# Mutating a minibinder against a PadR family regulator

The target is a PadR family transcriptional regulator from Paenibacillaceae.

Target sequence: MMRSPCLRSSLCMYLHNCWQGNNNNAKPPICQSMLSGGFVMNTLAYGLLSLLTHSPLSGYDLTQRIQPFWPAKHSQIYPLLARLEKYGMVSCELIQQSDKPDKKVYSIQEKGFEALREWLTVPASDPVMRDELMLKAFCVSHVDPTVSRDLFAARLEHYRAKLGRLQDKIQSVRQMANAGETEIPPYNSLFFGPYIMLNKGLMVCRTNIEWCEWVLSIIPDGAAASRED

Starting binder: DDDDDDYEDDANLTDEERANNRKFRKLVRDYRRAMASGSSNAAAASEAFAAGMKSMMKNGILTKSQLVHLLMLYVFSD

All structures and binding effects described here were computed, not measured.

## 1. Met57Ile/Lys64Pro/Ser65Gly

This candidate left predicted binding essentially unchanged and was not kept. Binder Ile57 covered target Met176 and Phe191, as methionine had. Binder Pro64 and Gly65 only grazed the target, giving up packing against its His54 and Leu190 and hydrogen bonds to its Ser55 and Arg65.

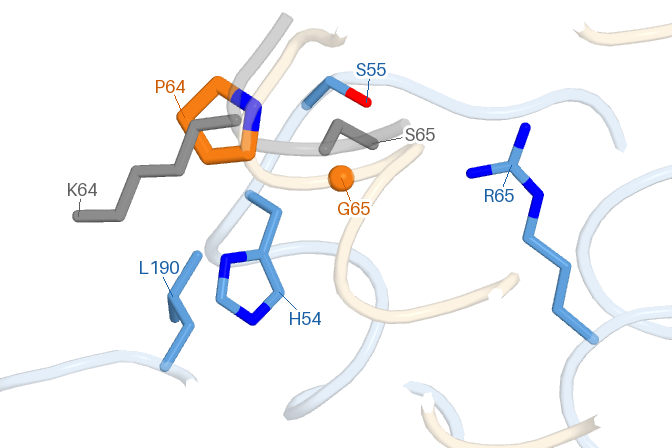
Ser65Gly and Lys64Pro near target His54, Ser55, Arg65 and Leu190, with old side chains gray, new ones orange and target residues blue. The close-ups each come from a single predicted structure, whose polar contacts are dashed; a bond that most other predictions lack is treated as absent in the text.

## 2. Ala43Ser/Leu67Phe/Leu71Met

Predicted binding again held level, so the starting design remained. Binder Ser43 still touched target Arg165, and Phe67 added target Phe191 to its Leu190 contact. Binder Met71 traded target Leu190 for Val173 and Met176. This greasy patch apparently accepted other hydrophobic side chains.

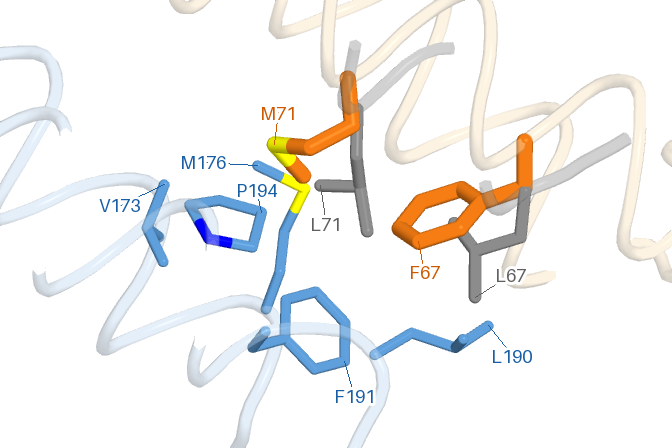
Leu71Met and Leu67Phe against target Val173, Met176, Leu190, Phe191 and Pro194.

## 3. Ala42Met/Ala43Gly/Ala50Val/Leu67Tyr

These mutations were predicted to weaken binding greatly. Binder positions 42 and 43 lost hold of target Arg165, and Tyr67 moved from target Leu190 to Phe191. Binder Val50 reached target Met176 while binder Lys54 and Met57 left it, so the larger valine may have displaced its neighbors.

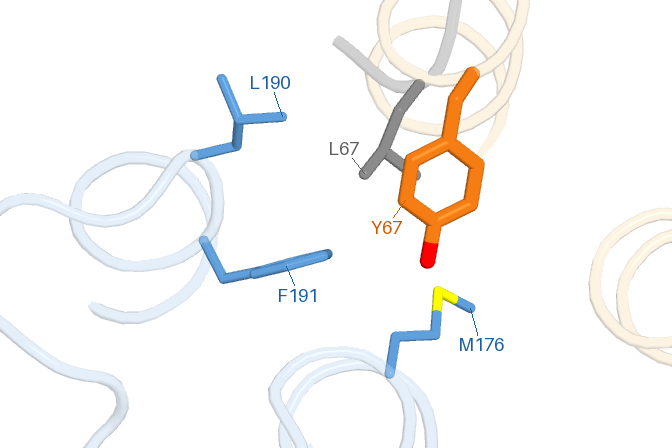
Leu67Tyr beside target Met176, Leu190 and Phe191.

## 4. Arg32Lys/Lys54Met/Met72Glu

This candidate was a better predicted binder and became the best design so far. Binder Glu72 kept methionine's packing on target Phe69 and added a salt bridge to target Arg65, a plausible source of the gain. Binder Met54 lost lysine's hydrogen bond to target Gln175 but laid an uncharged chain against Ser172 and Met176. Binder Lys32 made no lasting contact.

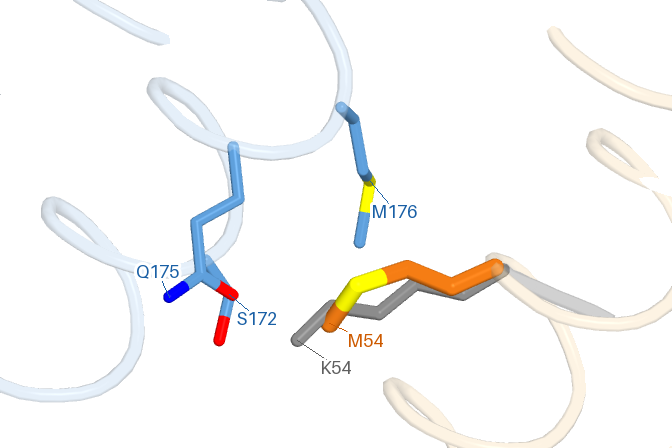
Lys54Met beside target Ser172, Gln175 and Met176.

## 5. Ala43Glu/Met54Lys/His69Tyr/Phe76Lys

The model rated this candidate far less likely to bind. Binder Phe76 had rested on target Pro68, Phe69 and Met197, whereas charged Lys76 kept only Pro68. Binder Glu43 also brought negative charge near target Asp168. Either could have outweighed the hydrogen bonds that binder Lys54 made to target Ser172 and Gln175.

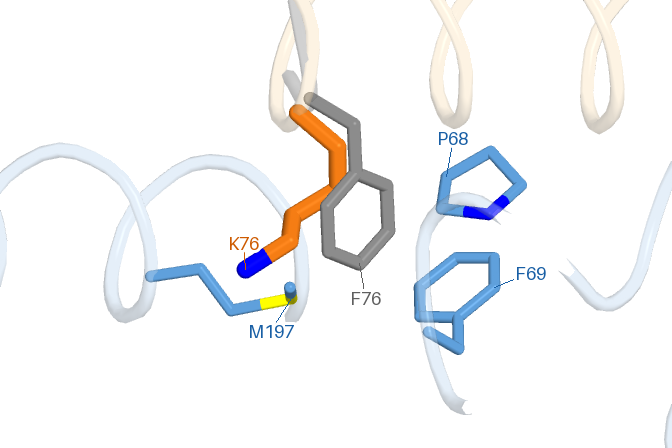
Phe76Lys near target Pro68, Phe69 and Met197.

## 6. Asp9Glu/His69Asn/Glu72Gln

Binding was predicted to weaken. Binder Gln72 still touched target Phe69, but its neutral amide replaced the salt bridge to target Arg65 with a hydrogen bond to that residue's backbone, suggesting that the charge mattered. Binder Asn69 stayed against the same arginine, and Glu9 had no steady partner.

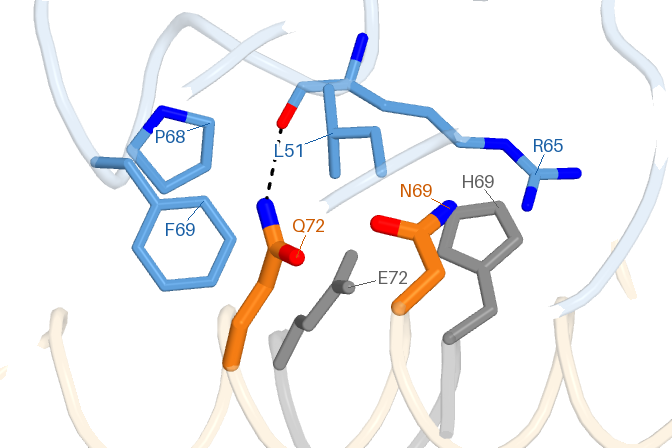
Glu72Gln and His69Asn near target Arg65, Pro68 and Phe69.

## 7. Asp4Asn/Tyr7Arg/Leu71Tyr/Val75Ala

This set was predicted to destabilize the complex severely, and no reliable binding arrangement emerged. Binder positions 4 and 7 had lacked stable contacts, but Leu71 and Val75 had covered target Leu190, Phe191, Pro194, Met197 and Leu198. Tyrosine may have crowded that surface while alanine underfilled it.

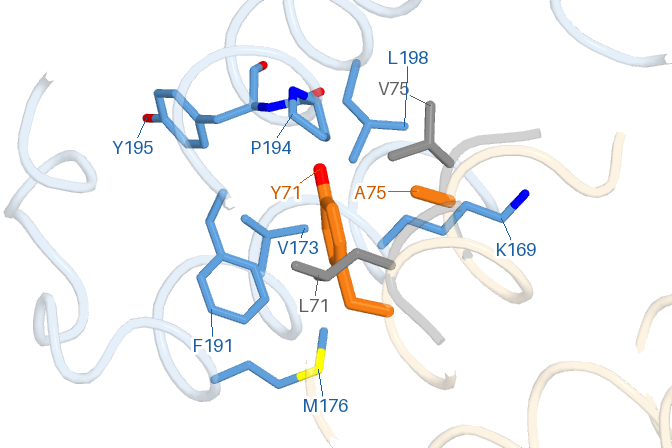
Leu71Tyr and Val75Ala with target Phe191, Pro194 and Leu198.

## 8. Ala42Leu/Ser46His/Met53Ile/Lys64Pro

Together these mutations were predicted to strengthen binding, giving a new best design so far. Binder Ser46 had only brushed target Lys169, while the larger His46 packed against both Lys169 and Arg165, perhaps explaining the gain. Binder Leu42 stayed on target Arg165 and Ile53 on target Met176, while Pro64 loosened contact with target Leu190.

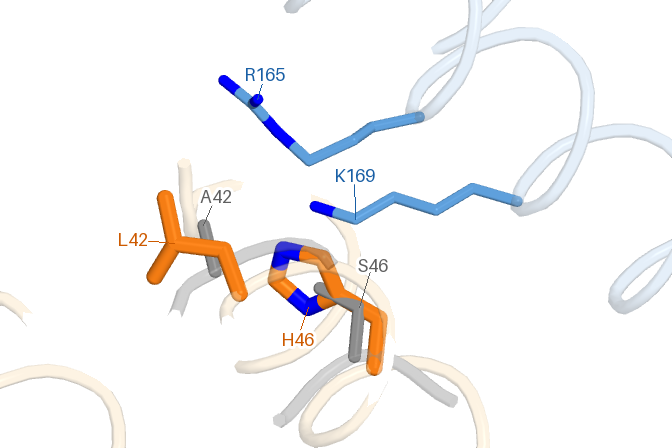
Ser46His and Ala42Leu against target Arg165 and Lys169.

## 9. Asp9Asn/Ser65Gly/His69Arg

Predicted binding barely moved, and the mutations were dropped. Binder Gly65 again surrendered the hydrogen bond to target Ser55, which therefore seemed dispensable. Binder Arg69 packed against target Arg65 as histidine had, with no evident net penalty for the like charges.

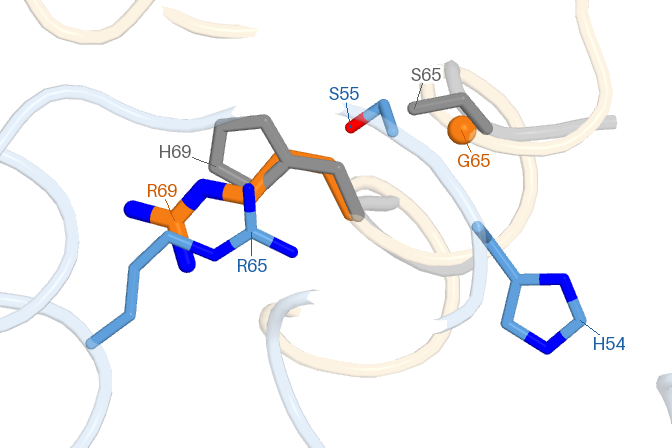
Ser65Gly and His69Arg near target His54, Ser55 and Arg65.

## 10. Ala43Asp/His69Tyr/Phe76Leu

This candidate was a poorer predicted binder. Binder Asp43 and Tyr69 lay against target Arg165 and Arg65, respectively, and Leu76 retained phenylalanine's partners. Leucine may have covered them less fully, but the contacts offered no clear explanation.

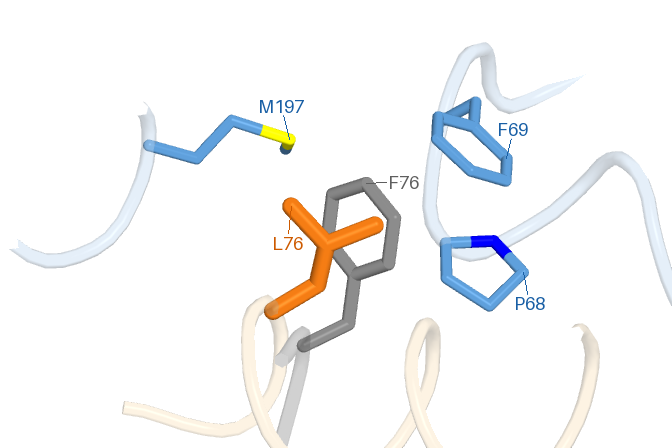
Phe76Leu against target Pro68, Phe69 and Met197.

## 11. Tyr74Gln/Val75Asn/Asp78Glu

Binding was predicted to weaken drastically, and the binder could not be placed with confidence. Its Tyr74 had hydrogen-bonded to target Lys169 and Ser172 and packed on Val173 and Met176, while its Val75 had sat on target Pro194, Met197 and Leu198. Polar amides probably replaced this nonpolar packing poorly.

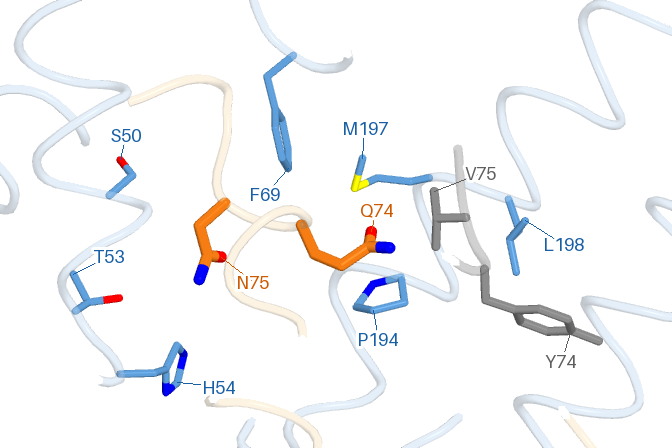
Tyr74Gln and Val75Asn laid onto the earlier design's pose, with target Phe69, Pro194, Met197 and Leu198.

## 12. Asp9Pro/Leu42Ile/His46Asp/Met57Ile

The complex was predicted to be about equally stable, so the best design so far stood. Binder Asp46 exchanged histidine's packing for a salt bridge to target Arg165, possibly an even trade. Binder Ile42 and Ile57 preserved their predecessors' contacts.

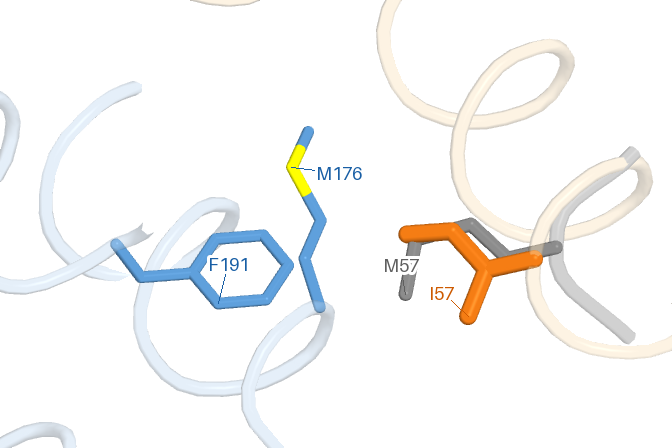
Met57Ile against target Met176 and Phe191.

## 13. Ala43Met/Leu67His/Glu72Met

By the model, this candidate was less likely to bind. Binder Met72 gained packing on target Pro194 and Met197 but forfeited the Arg65 salt bridge, echoing candidate 6. Binder His67 put a more polar ring on target Leu190 and Phe191, and Met43 spread over target Gly164, Arg165 and Asp168. More contact did not mean stronger predicted binding.

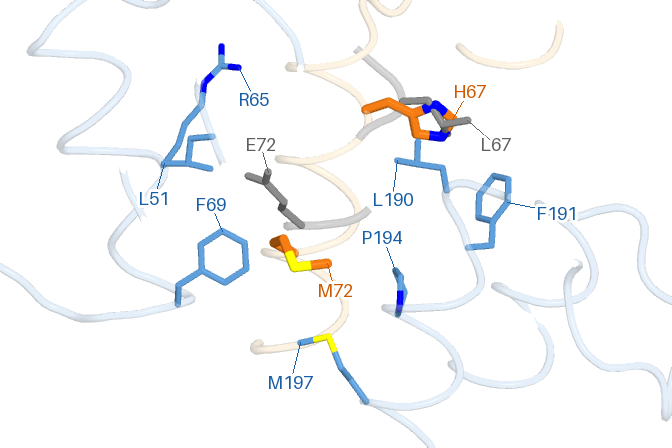
Glu72Met and Leu67His near target Arg65, Phe69, Leu190 and Phe191.

## 14. Asp3Asn/Asp9Glu/Asp78Glu

These mutations were roughly neutral for predicted binding and were not adopted. Binder positions 3 and 9 stayed unengaged, and Glu78 preserved aspartate's salt bridge to target Lys162 and backbone hydrogen bond to Arg165. This tolerance pointed to binder positions 74 and 75 as the likely trouble in candidate 11.

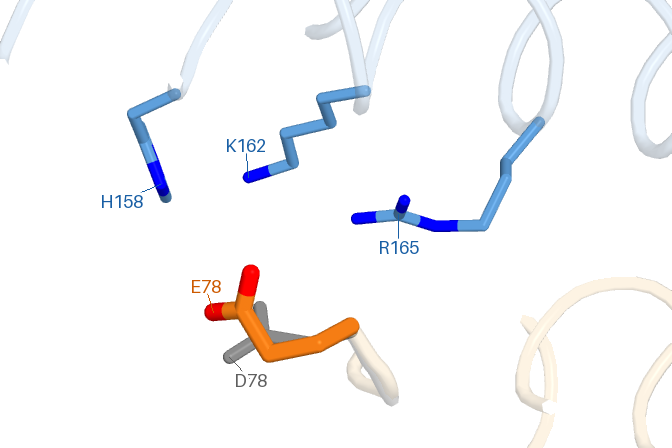
Asp78Glu near target Lys162 and Arg165.

## 15. Asp1Asn/Met57Phe/Leu71Phe/Val75Ile

This candidate was a much poorer predicted binder. The enlarged binder residues 57, 71 and 75 kept their partners, and Phe71 added target Val173. However, binder His46, Ser65 and Leu67 lost packing on target Lys169, His54 and Leu190, respectively. Extra bulk may have wedged the surfaces apart.

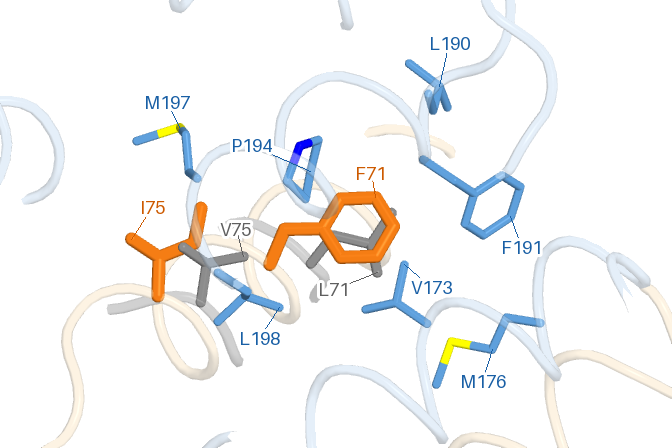
Leu71Phe and Val75Ile against target Val173, Phe191, Pro194 and Leu198.

## 16. Asp6Glu/Pro64Arg/Leu67Glu/Leu71Ile

The combination was predicted to destabilize the complex. Binder Glu67 largely abandoned leucine's packing on target Leu190 and Phe191, nonpolar partners ill suited to a carboxylate. Binder Glu6 traded a salt bridge with target Lys103 for contact with Tyr60. Binder Arg64 reached target Leu190, and Ile71 kept leucine's contacts.

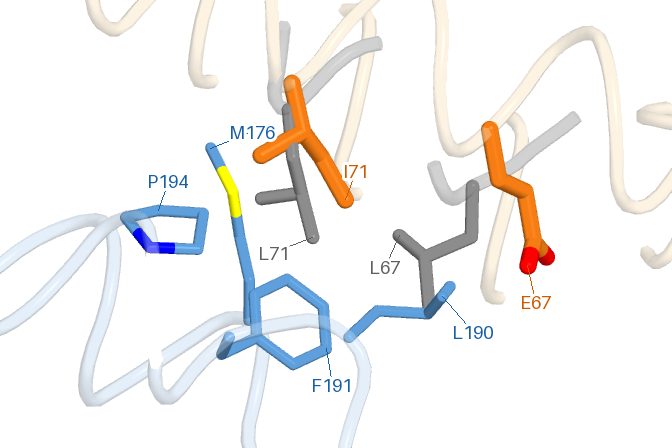
Leu71Ile and Leu67Glu near target Leu190, Phe191 and Pro194.

## 17. Asp9Ser/Ala50Thr/Pro64Ala/Leu71Phe

Predicted binding fell sharply, leaving no trustworthy model of the complex. Binder Leu71 had fitted against target Leu190, Phe191 and Pro194, and Ala50 had skimmed target Ser172 and Met176. As in candidates 3, 7 and 15, added bulk at one of these positions may have been responsible.

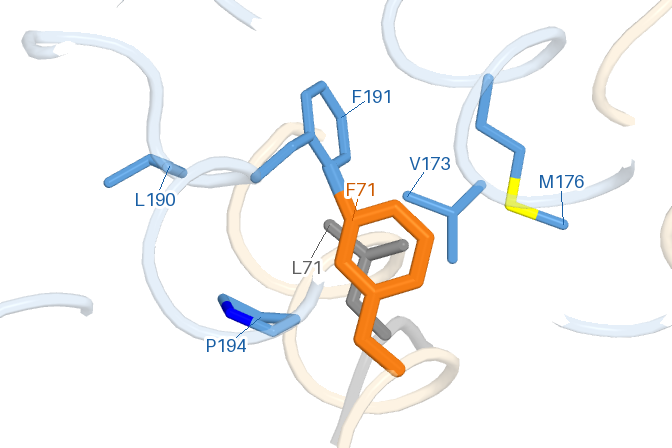
Leu71Phe with target Leu190, Phe191 and Pro194.

## What the predictions favor

Candidate 8 was the best overall, a better predicted binder than the starting design, with a confidently modelled interface. It carried Arg32Lys/Lys54Met/Met72Glu and Ala42Leu/Ser46His/Met53Ile/Lys64Pro.

Final binder: DDDDDDYEDDANLTDEERANNRKFRKLVRDYKRAMASGSSNLAAAHEAFAAGIMSMMKNGILTPSQLVHLLELYVFSD

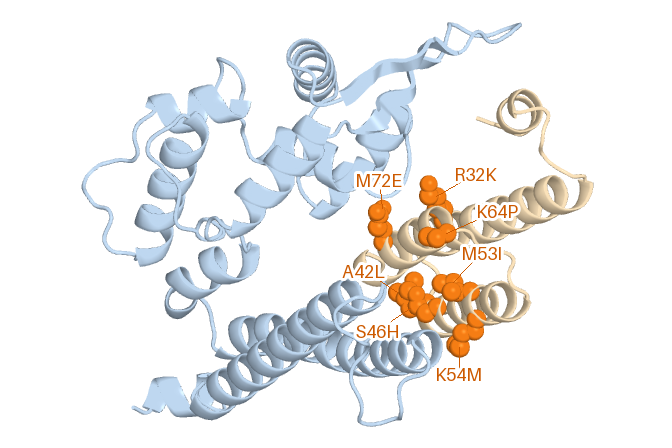
The final complex, with the target pale blue, the binder pale orange and side chains that differ from the start as orange spheres.

Mutations always came in groups, so preferences at single positions remain inferences. The predictions favor a snug hydrophobic face from the binder's fourth helix: Leu67 and Leu71 on target Leu190 and Phe191, Val75 on target Pro194, Met197 and Leu198, and Phe76 on target Pro68, Phe69 and Met197. Binder Tyr74 adds packing and hydrogen bonds around target Lys169 and Ser172, while nonpolar residues at binder positions 53, 54 and 57 cover target Met176.

Around this core, the predictions favor binder Glu72 opposite target Arg65, either acidic residue at binder position 78 near target Lys162, and histidine or aspartate at binder position 46 beside target Arg165. Binder positions 9, 64 and 65 appear forgiving. They disfavor aromatic rings at binder position 71, enlarging Ala50, acidic residues at 43, removing the charge at 72, and polar or charged replacements at 67, 74, 75 and 76.